# Nanobody design against a SiaC family protein

A binder at this site must suit a surface where hydrophobic side chains lie among charges of both signs, spread over helices, strands and a loop. The target is a SiaC family regulatory phosphoprotein domain-containing protein from a Bacteroidota bacterium, possibly one domain of it, and the binder is a 120-residue nanobody. All structures and binding outcomes here come from computation, not experiment.

Target sequence: MNVLKIDSTDDSPSIYLDAENLVFKIHGVSIPENANATFLPVIEWIDNYCNDIDTLKCEFFFQYLSSSTHTVLFHLLQKLEDLYKKGKNYSILWCYEKPDEDMLKTGINFSGILDIPFEFEPKD

Starting nanobody: QVQLQESGGGLVQPGGSLRLSCAASGSTSGIRVLGWYRQDPGKGRELVALILGPGIKHYAGSVKGRFTISRDNAKNTVYLEMSSLKPEDTAVYYCNAISKLNRYSAEEFWGQGTQVTVSS

Predicted starting complex, target first:
Amino acid sequence: MNVLKIDSTDDSPSIYLDAENLVFKIHGVSIPENANATFLPVIEWIDNYCNDIDTLKCEFFFQYLSSSTHTVLFHLLQKLEDLYKKGKNYSILWCYEKPDEDMLKTGINFSGILDIPFEFEPKD
Amino acid sequence: QVQLQESGGGLVQPGGSLRLSCAASGSTSGIRVLGWYRQDPGKGRELVALILGPGIKHYAGSVKGRFTISRDNAKNTVYLEMSSLKPEDTAVYYCNAISKLNRYSAEEFWGQGTQVTVSS
């Protein structure tokens, strides 16, 4: 099955990835004890399915990111960047709560390093 | 090294217009993000507008529809066209650039700022 759906917890985000319907959404709070383990299923999904997906808008909406999540997320974004560089129509939608200037800046900083295009969307 | 020089600030009446300019010099080929921030005394800098590498623009809600960011790549200059100015727009406006250094890092540069005063 090409669908990965993981419900959020108090310390980990919800994850909804669907290769058939072209859905990529990671939302919530991320302060897990093991960020690598938390995001490993996402990395495996990308490795297994994204070679066959030519267009994807990858949506991220975090209320909080731990430093360990920041590191894992950068690696994940680099994998999406590599697919973009191979010619795929991939992009990042970085959502943020309107008062959260720090989360907005986090997305801006990623966009300054990565060649994959970013769009920013404030949420009420 | 990137150096940013703002100009175009000044005193204007409510409802008026100003055009801010920011000339970038030095090693500008790595610039991926250009933007304008503003700051009231004693507060942090807040985003006003961004322009990203492929030309994507983003605006703070408080200025959307009134301000326009644009870029002239031949002059290495970014502009902020400000219209329908309000006393709340009074601030020091800073140009900002994020320049990619390598696959893992970027460096951020700021201008010295230009004062915009909207008198009521």
């Amino acid at each position: 099955m090409n669908v990965l759906k993981i419900d959020s917890t108090d310390d980990s985000p919800s994850i909804y990835l669907d290769a058939e319907n072209l859905v990529f959404k990671i939302h919530g709070v991320s302060i897990p004890e093991n960020a690598n383990a938390t995001f490993l299923p996402v990395i495996e999904w990308i490795d297994n399915y994204c070679n066959d997906i030519d267009t994807l808008k990858c949506e991220f909406f975090f209320q909080y990111l731990s430093s360990s999540t920041h590191t894992v997320l950068f690696h994940l974004l680099q994998k999406l960047e590599d697919l973009y560089k191979k010619g795929k129509n991939y992009s990042i939608l970085w959502c943020y709560e309107k008062p959260d200037e720090d989360m907005l800046k986090t997305g801006i900083n990623f966009s300054g390093i990565l060649d994959i295009p970013f769009e920013f969307e404030p949420k009420d | 090294q990137v150096q940013l020089q703002e100009s175009g600030g000044g005193l204007v009446q409510p409802g008026g217009s100003l055009r801010l300019s920011c000339a970038a010099s030095g090693s500008t080929s790595g610039i991926r993000v250009l933007g304008w921030y503003r700051q009231d005394p004693g507060k942090g800098r807040e985003l006003v507008a961004l322009i990203l590498g492929p030309g994507i623009k983003h605006y703070a809600g408080s200025v959307k529809g009134r301000f326009t960011i644009s870029r002239d790549n031949a002059k290495n200059t970014v502009y902020l066209e400000m219209s329908s100015l309000k006393p709340e727009d009074t601030a020091v406006y800073y140009c900002n650039a994020i320049s990619k250094l390598n696959r893992y890092s970027a460096e951020e540069f700021w201008g010295q700022g230009t004062q915009v005063t909207v008198s009521s």

Residues are numbered sequentially along each chain, not by an antibody scheme. Mutations are always in the binder, and each candidate is compared with the parent sequence, the best design up to that point.

## 1. R32N and P54N

In CDR1, Arg32 packs on target Gly112 and forms a salt bridge with target Asp115. In CDR2, Pro54 grazes target Pro117. After R32N and P54N, the binder is predicted to hold the target more tightly than the starting design does, and this becomes the parent sequence.

Asn32 trades the salt bridge for a hydrogen bond to the Gly112 backbone, while Asn54 still only grazes Pro117. The new bond may help, but the mutations' effects cannot be separated.

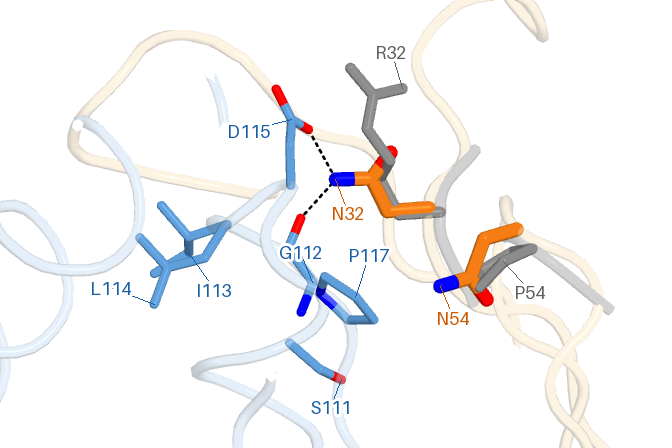
R32N and P54N near target Gly112, Asp115 and Pro117, with old side chains gray, new ones orange and target residues blue. The close-ups each come from a single predicted structure, whose polar contacts are dashed; the discussion ignores those that don't recur across predictions.

## 2. R103H

Arg103 in CDR3 forms salt bridges with target Glu81 and Asp82, close to the like charge of Lys85. It also packs on target Gln78 and bonds to it through its own backbone. The modelled interface after R103H is plausibly less stable.

His103 keeps only the backbone bond. Shorter and mostly neutral, histidine probably cannot satisfy the acidic pair.

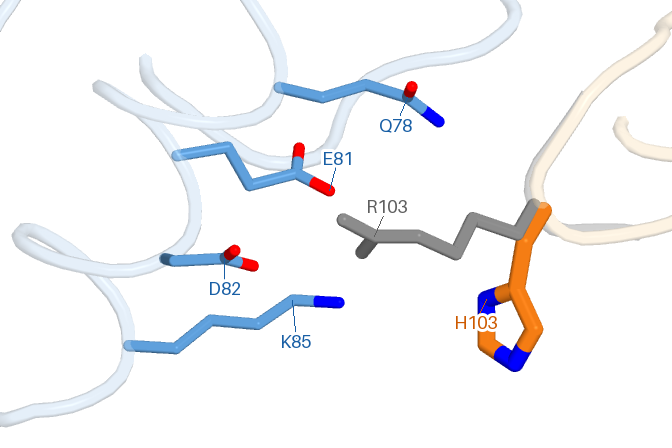
R103H with target Gln78, Glu81, Asp82 and Lys85.

## 3. L50M, I98H, Y104I and E108M

Leu50 in CDR2 packs on target Ile108 and Phe120. In CDR3, Ile98 rests on target Ile108 and Gly112, Tyr104 lies against target Gln78, and Glu108 pairs with target Lys105. This variant shows a large loss in predicted affinity.

No reliable binding pose emerges. Removing a salt bridge and putting polar histidine on a hydrophobic surface could both cost something, but no mutation is isolated.

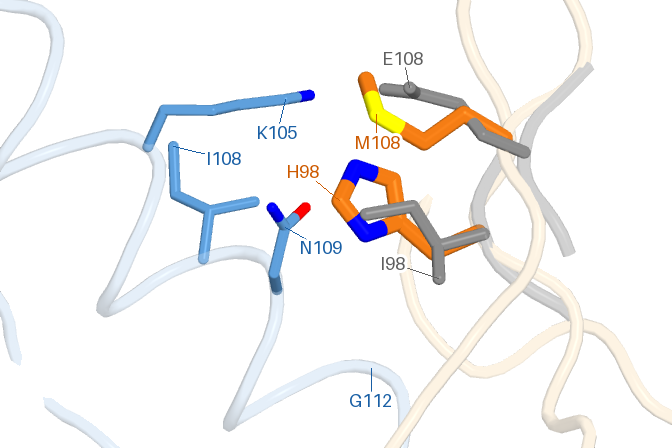
I98H and E108M laid onto the parent's pose, with target Lys105, Ile108, Asn109 and Gly112.

## 4. V33I

Val33 in CDR1 lightly touches target Ile108, Ser111 and Gly112. The prediction places V33I far below the parent sequence.

Ile33 packs on these same residues, but binder Leu50 loses target Phe120 and binder Ile98 loses target Ile108. The extra methylene probably crowds a tight space against the helix and displaces neighbouring contacts.

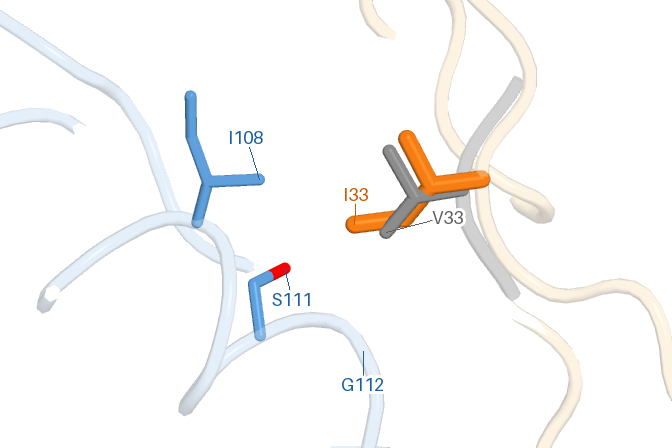
V33I with target Ile108, Ser111 and Gly112.

## 5. L52T, N54M, K100Y and Y104F

In CDR2, Leu52 packs on target Phe118 and Asn54 grazes target Pro117. Lys100 in CDR3 packs on target Ile113, bonds to its backbone and pairs with target Asp115, while Tyr104 rests on target Gln78. With these mutations, the binder is expected to hold on far more loosely than the parent does.

The complex cannot be modelled with confidence. Tyrosine cannot reproduce the salt bridge of Lys100, making K100Y a suspect, though the other mutations may contribute.

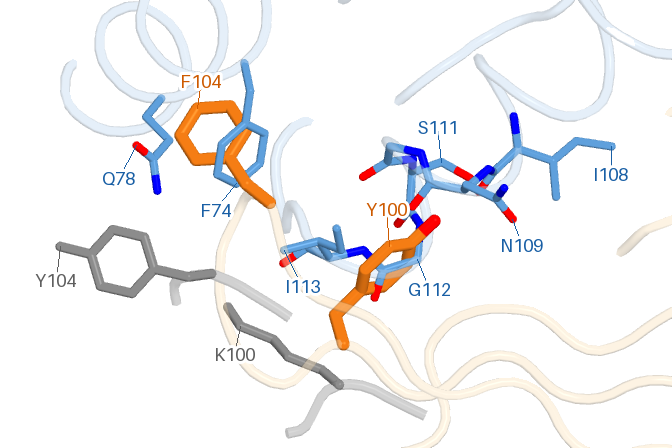
K100Y and Y104F laid onto the parent's pose, with target Phe74, Gln78 and the stretch from Ile108 to Ile113.

## 6. L52V and R103L

Leu52 packs on target Phe118, and Arg103 engages target Gln78, Glu81 and Asp82. After L52V and R103L, the computed interface is plausibly less stable.

Val52 only brushes target Ser111, Phe118 and Phe120, and Leu103 makes faint contact with target Phe74, Gln78 and Ile113. Binder Tyr104 also leaves Gln78. Losing the salt bridges is a likely cost, as with R103H, though valine's shorter reach may add to it.

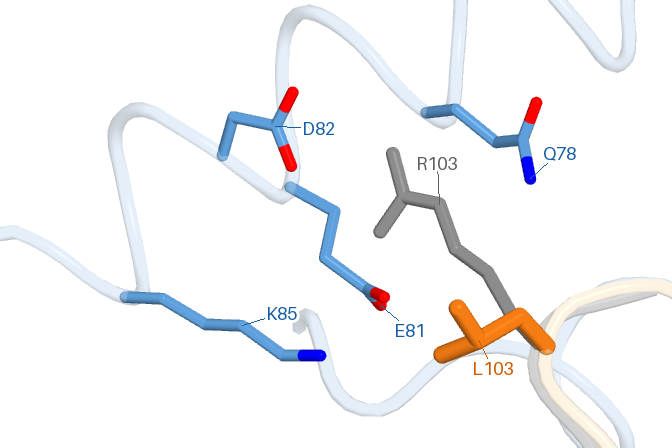
R103L with target Gln78, Glu81, Asp82 and Lys85.

## 7. Y104F

Tyr104 packs on target Gln78. Variant Y104F shows essentially no change in predicted affinity.

Phe104 makes the same contact, so the hydroxyl appears dispensable. This mutation alone is unlikely to explain candidate 5. The parent keeps tyrosine.

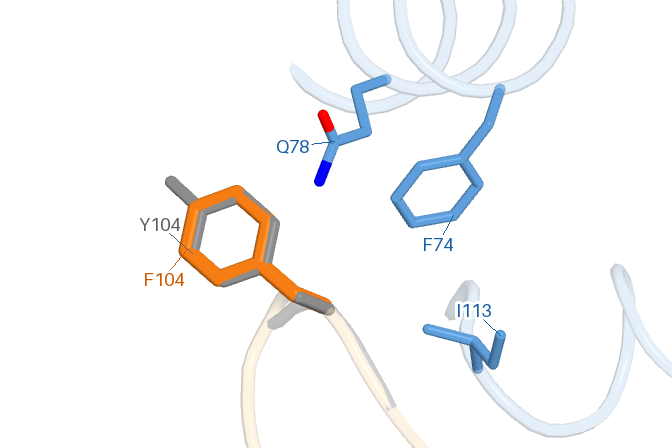
Y104F with target Phe74, Gln78 and Ile113.

## 8. N54L

Asn54 makes only glancing contact with target Pro117. The prediction puts N54L about level with the parent sequence.

Leu54 packs on Pro117, and binder Leu52 picks up target Phe120. Extra packing at this edge of the site seems to be worth little, and asparagine stays.

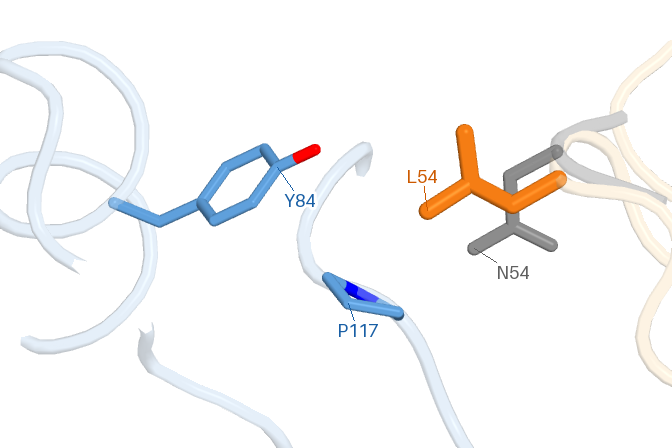
N54L with target Tyr84 and Pro117.

## 9. L52Q

Leu52 lies against target Phe118, a strand residue. After L52Q, the binder is predicted to grip the target more tightly, and this candidate becomes the parent sequence.

Gln52 hydrogen-bonds to the Phe118 backbone, and binder Asn32 gains bonds to the backbone of target Ser111 and Leu114. Glutamine probably has the length and polarity to satisfy an exposed main-chain group, which leucine cannot do. It may also seat CDR1 better.

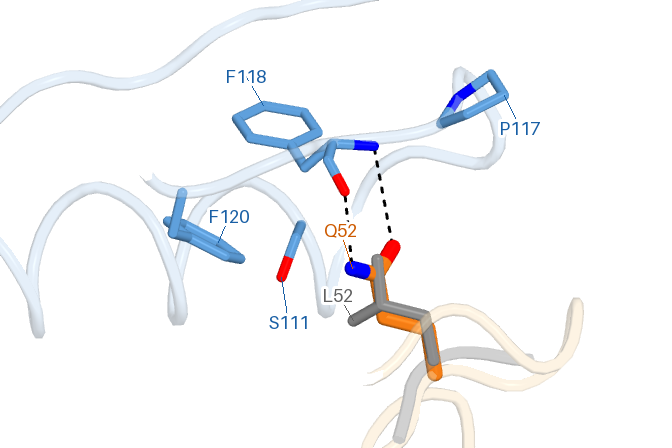
L52Q with target Ser111, Pro117, Phe118 and Phe120.

## 10. N54A and I56T

In CDR2, Asn54 grazes target Pro117, and Ile56 grazes both Pro117 and Phe118. The modelled interface after N54A and I56T is plausibly as stable as before.

Ala54 has no lasting contact, and Thr56 remains peripheral. Binder Gln52 adds backbone bonds to target Ser111 and Leu114, while binder Leu47 loses target Ile108. These shifts may cancel, and neither mutation is kept.

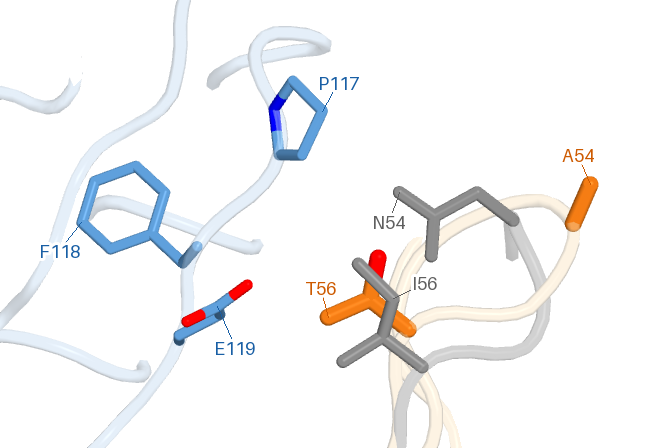
N54A and I56T with target Pro117, Phe118 and Glu119.

## 11. V33T, I98T, K100R and A106G

Val33 skims the target helix around Ser111, and Ile98 packs on target Ile108 and Gly112. Lys100 engages target Ile113 and Asp115, while Ala106 in CDR3 also packs on Ile113. The computed result is a large loss in affinity.

Thr33 bonds to the Ser111 backbone, and Arg100 keeps lysine's favorable contacts. However, Thr98 loses Ile108, Gly106 hardly reaches Ile113, and binder His58 loses its bond to the backbone of target Phe120. Thinner hydrophobic packing is a plausible cause, though no single mutation can be blamed.

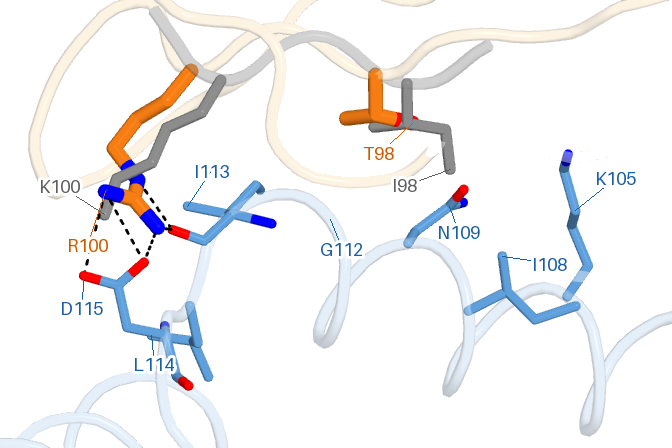
K100R and I98T with target Lys105, Ile108, Asn109, Gly112, Ile113, Leu114 and Asp115.

## 12. N32D and N96R

Asn32 bonds to the backbone of target Ser111, Gly112 and Leu114, and Asn96 at the base of CDR3 just reaches target Lys105. The prediction places this pair far below the parent sequence.

It yields no dependable pose. Aspartate cannot donate hydrogen bonds to backbone carbonyls and would sit near target Asp115, while arginine would bring bulk and like charge toward Lys105. Either could be responsible.

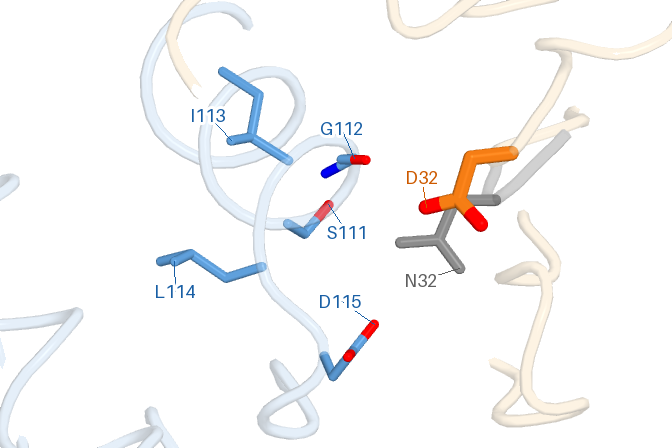
N32D with target Ser111, Gly112, Ile113, Leu114 and Asp115.

## 13. Q52T and S105V

Gln52 bonds to the backbone of target Phe118, and Ser105 in CDR3 brushes target Ile113. After Q52T and S105V, the binder is expected to hold on more loosely.

Thr52 makes no steady contact, and binder Asn32 loses its bonds to target Ser111 and Leu114, reversing the gains of candidate 9. Val105 touches Ile113 as lightly as serine does. Threonine is probably too short, although its effect is not isolated.

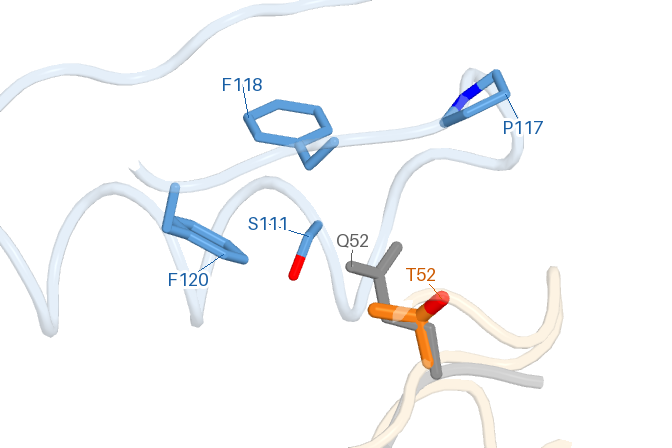
Q52T with target Ser111, Pro117, Phe118 and Phe120.

## 14. L50V and I56P

Leu50 packs on target Ile108 and Phe120, while Ile56 skims target Pro117 and Phe118. The predicted interface after L50V and I56P is plausibly as stable as the parent's.

Val50 keeps Ile108 but loses Phe120. Pro56 packs on Pro117 and Phe118, and binder Val33 settles against target Ser111 and Gly112. The gains may offset the loss, and the parent is unchanged.

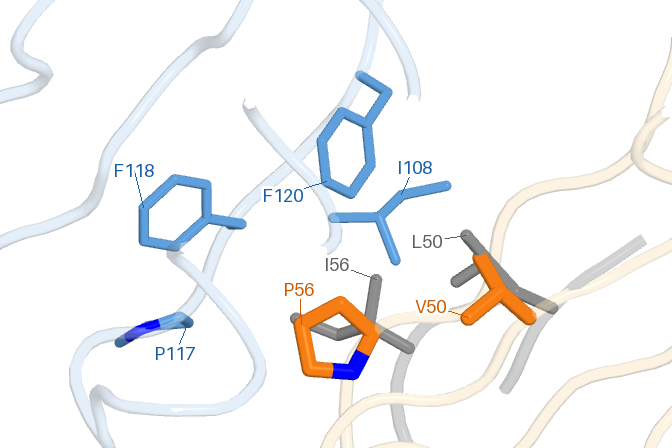
I56P and L50V with target Ile108, Pro117, Phe118 and Phe120.

## 15. N32R

Asn32 packs on target Gly112 and bonds to the backbone around it. Variant N32R, which restores the starting residue, shows no clear change in computed affinity.

Arg32 gives up the backbone bonds and regains the salt bridge with target Asp115. The two arrangements appear equivalent in this background, which cautions against crediting candidate 1 to R32N alone. The parent keeps asparagine.

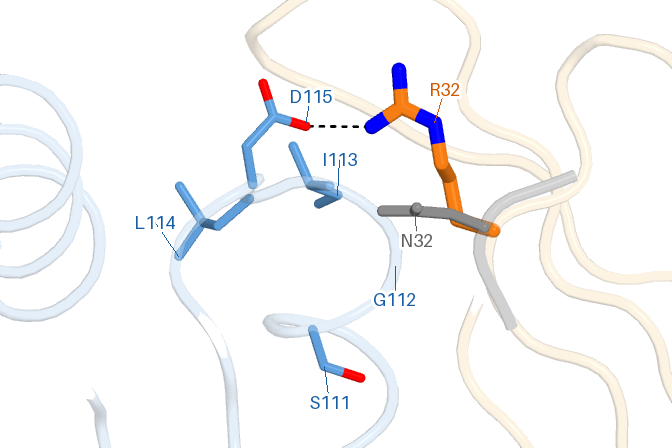
N32R with target Ser111, Gly112, Ile113, Leu114 and Asp115.

## 16. R103H and A106S

Arg103 pairs with target Glu81 and Asp82, and Ala106 packs on target Ile113. The prediction places R103H with A106S below the parent sequence.

His103 again keeps only its backbone bond to target Gln78, and Ser106 makes slight contact with target Asn109, Gly112 and Ile113. Since R103H alone is unfavorable in candidate 2, the missing salt bridges probably account for much of this result.

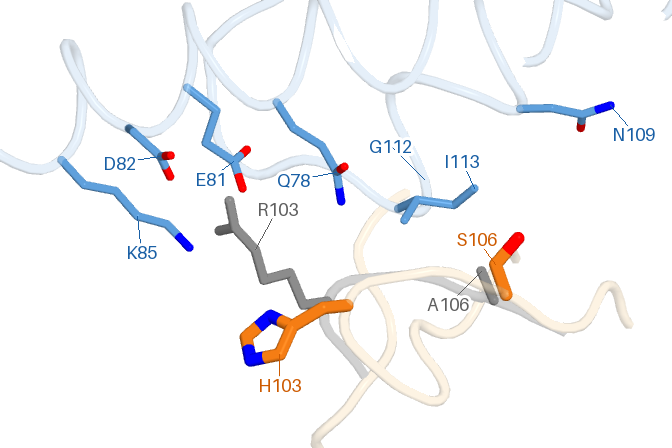
R103H and A106S with target Gln78, Glu81, Asp82, Lys85, Asn109, Gly112 and Ile113.

## 17. I31F, N32K, G53K and K57I

Asn32 bonds to the backbone of target Ser111, Gly112 and Leu114. Ile31 in CDR1, and Gly53 and Lys57 in CDR2, have no steady contact with the target. With these mutations, the binder is predicted to hold on more tightly, and all are carried forward.

Lys32 keeps the Ser111 and Leu114 bonds and the packing on Gly112. The other new residues make no steady contact, and binder Ile98 loses target Ile108. The contacts do not explain the gain; loop shape or added positive charge might.

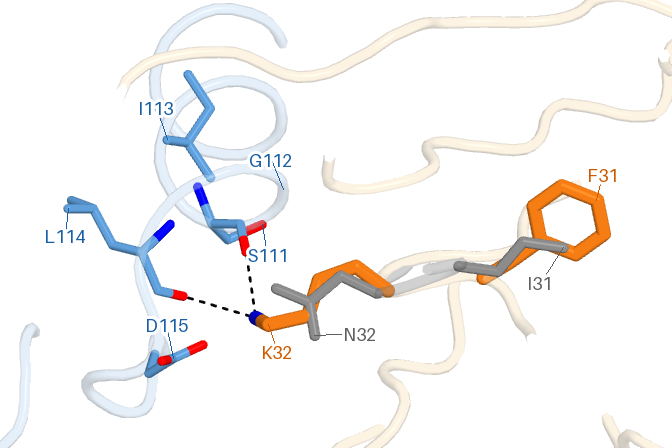
N32K and I31F with target Ser111, Gly112, Ile113, Leu114 and Asp115.

## What this target wants from a binder

Candidate 17 is the best design overall, with a confidently modelled interface and far better predicted binding than the start. It carries I31F, R32K, L52Q, G53K, P54N and K57I.

Final sequence: QVQLQESGGGLVQPGGSLRLSCAASGSTSGFKVLGWYRQDPGKGRELVALIQKNGIIHYAGSVKGRFTISRDNAKNTVYLEMSSLKPEDTAVYYCNAISKLNRYSAEEFWGQGTQVTVSS

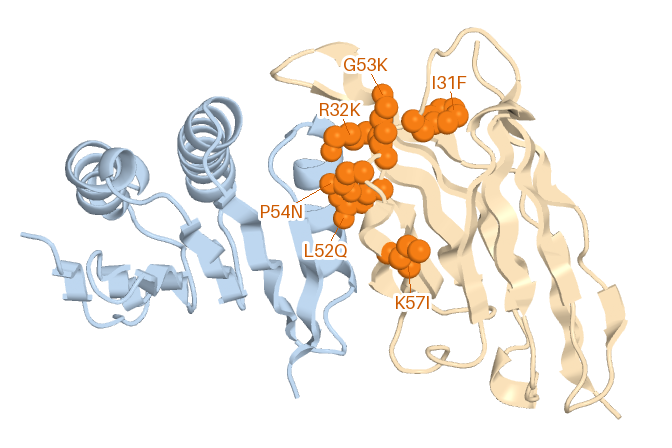
The final complex, with the target pale blue, the binder pale orange and side chains that differ from the start as orange spheres.

The predictions favor hydrogen bonds to the target's exposed backbone. Binder position 52 does best with glutamine, which reaches target Phe118. Position 32 accepts a donor or a cation (asparagine, lysine or arginine) facing target residues 111 to 115.

They also favor keeping binder Arg103 against target Glu81 and Asp82. Binder Lys100 pairs with target Asp115 and binder Glu108 with target Lys105, though neither is tested alone. Binder Leu47, Leu50 and Ile98 supply hydrophobic packing around target Leu104, Ile108, Gly112 and Phe120. Framework Tyr37 bonds to target Lys105, and binder His58 to target Tyr96 and Phe120. Binder position 104 takes tyrosine or phenylalanine, while 54 and 56 appear tolerant.

The clearest things to avoid, by these predictions, are extra bulk at binder position 33 and loss of the charge at 103. Short side chains at 52, polar residues at 98, and aspartate at 32 with arginine at 96 also fare poorly, though each appears only in a candidate with several mutations.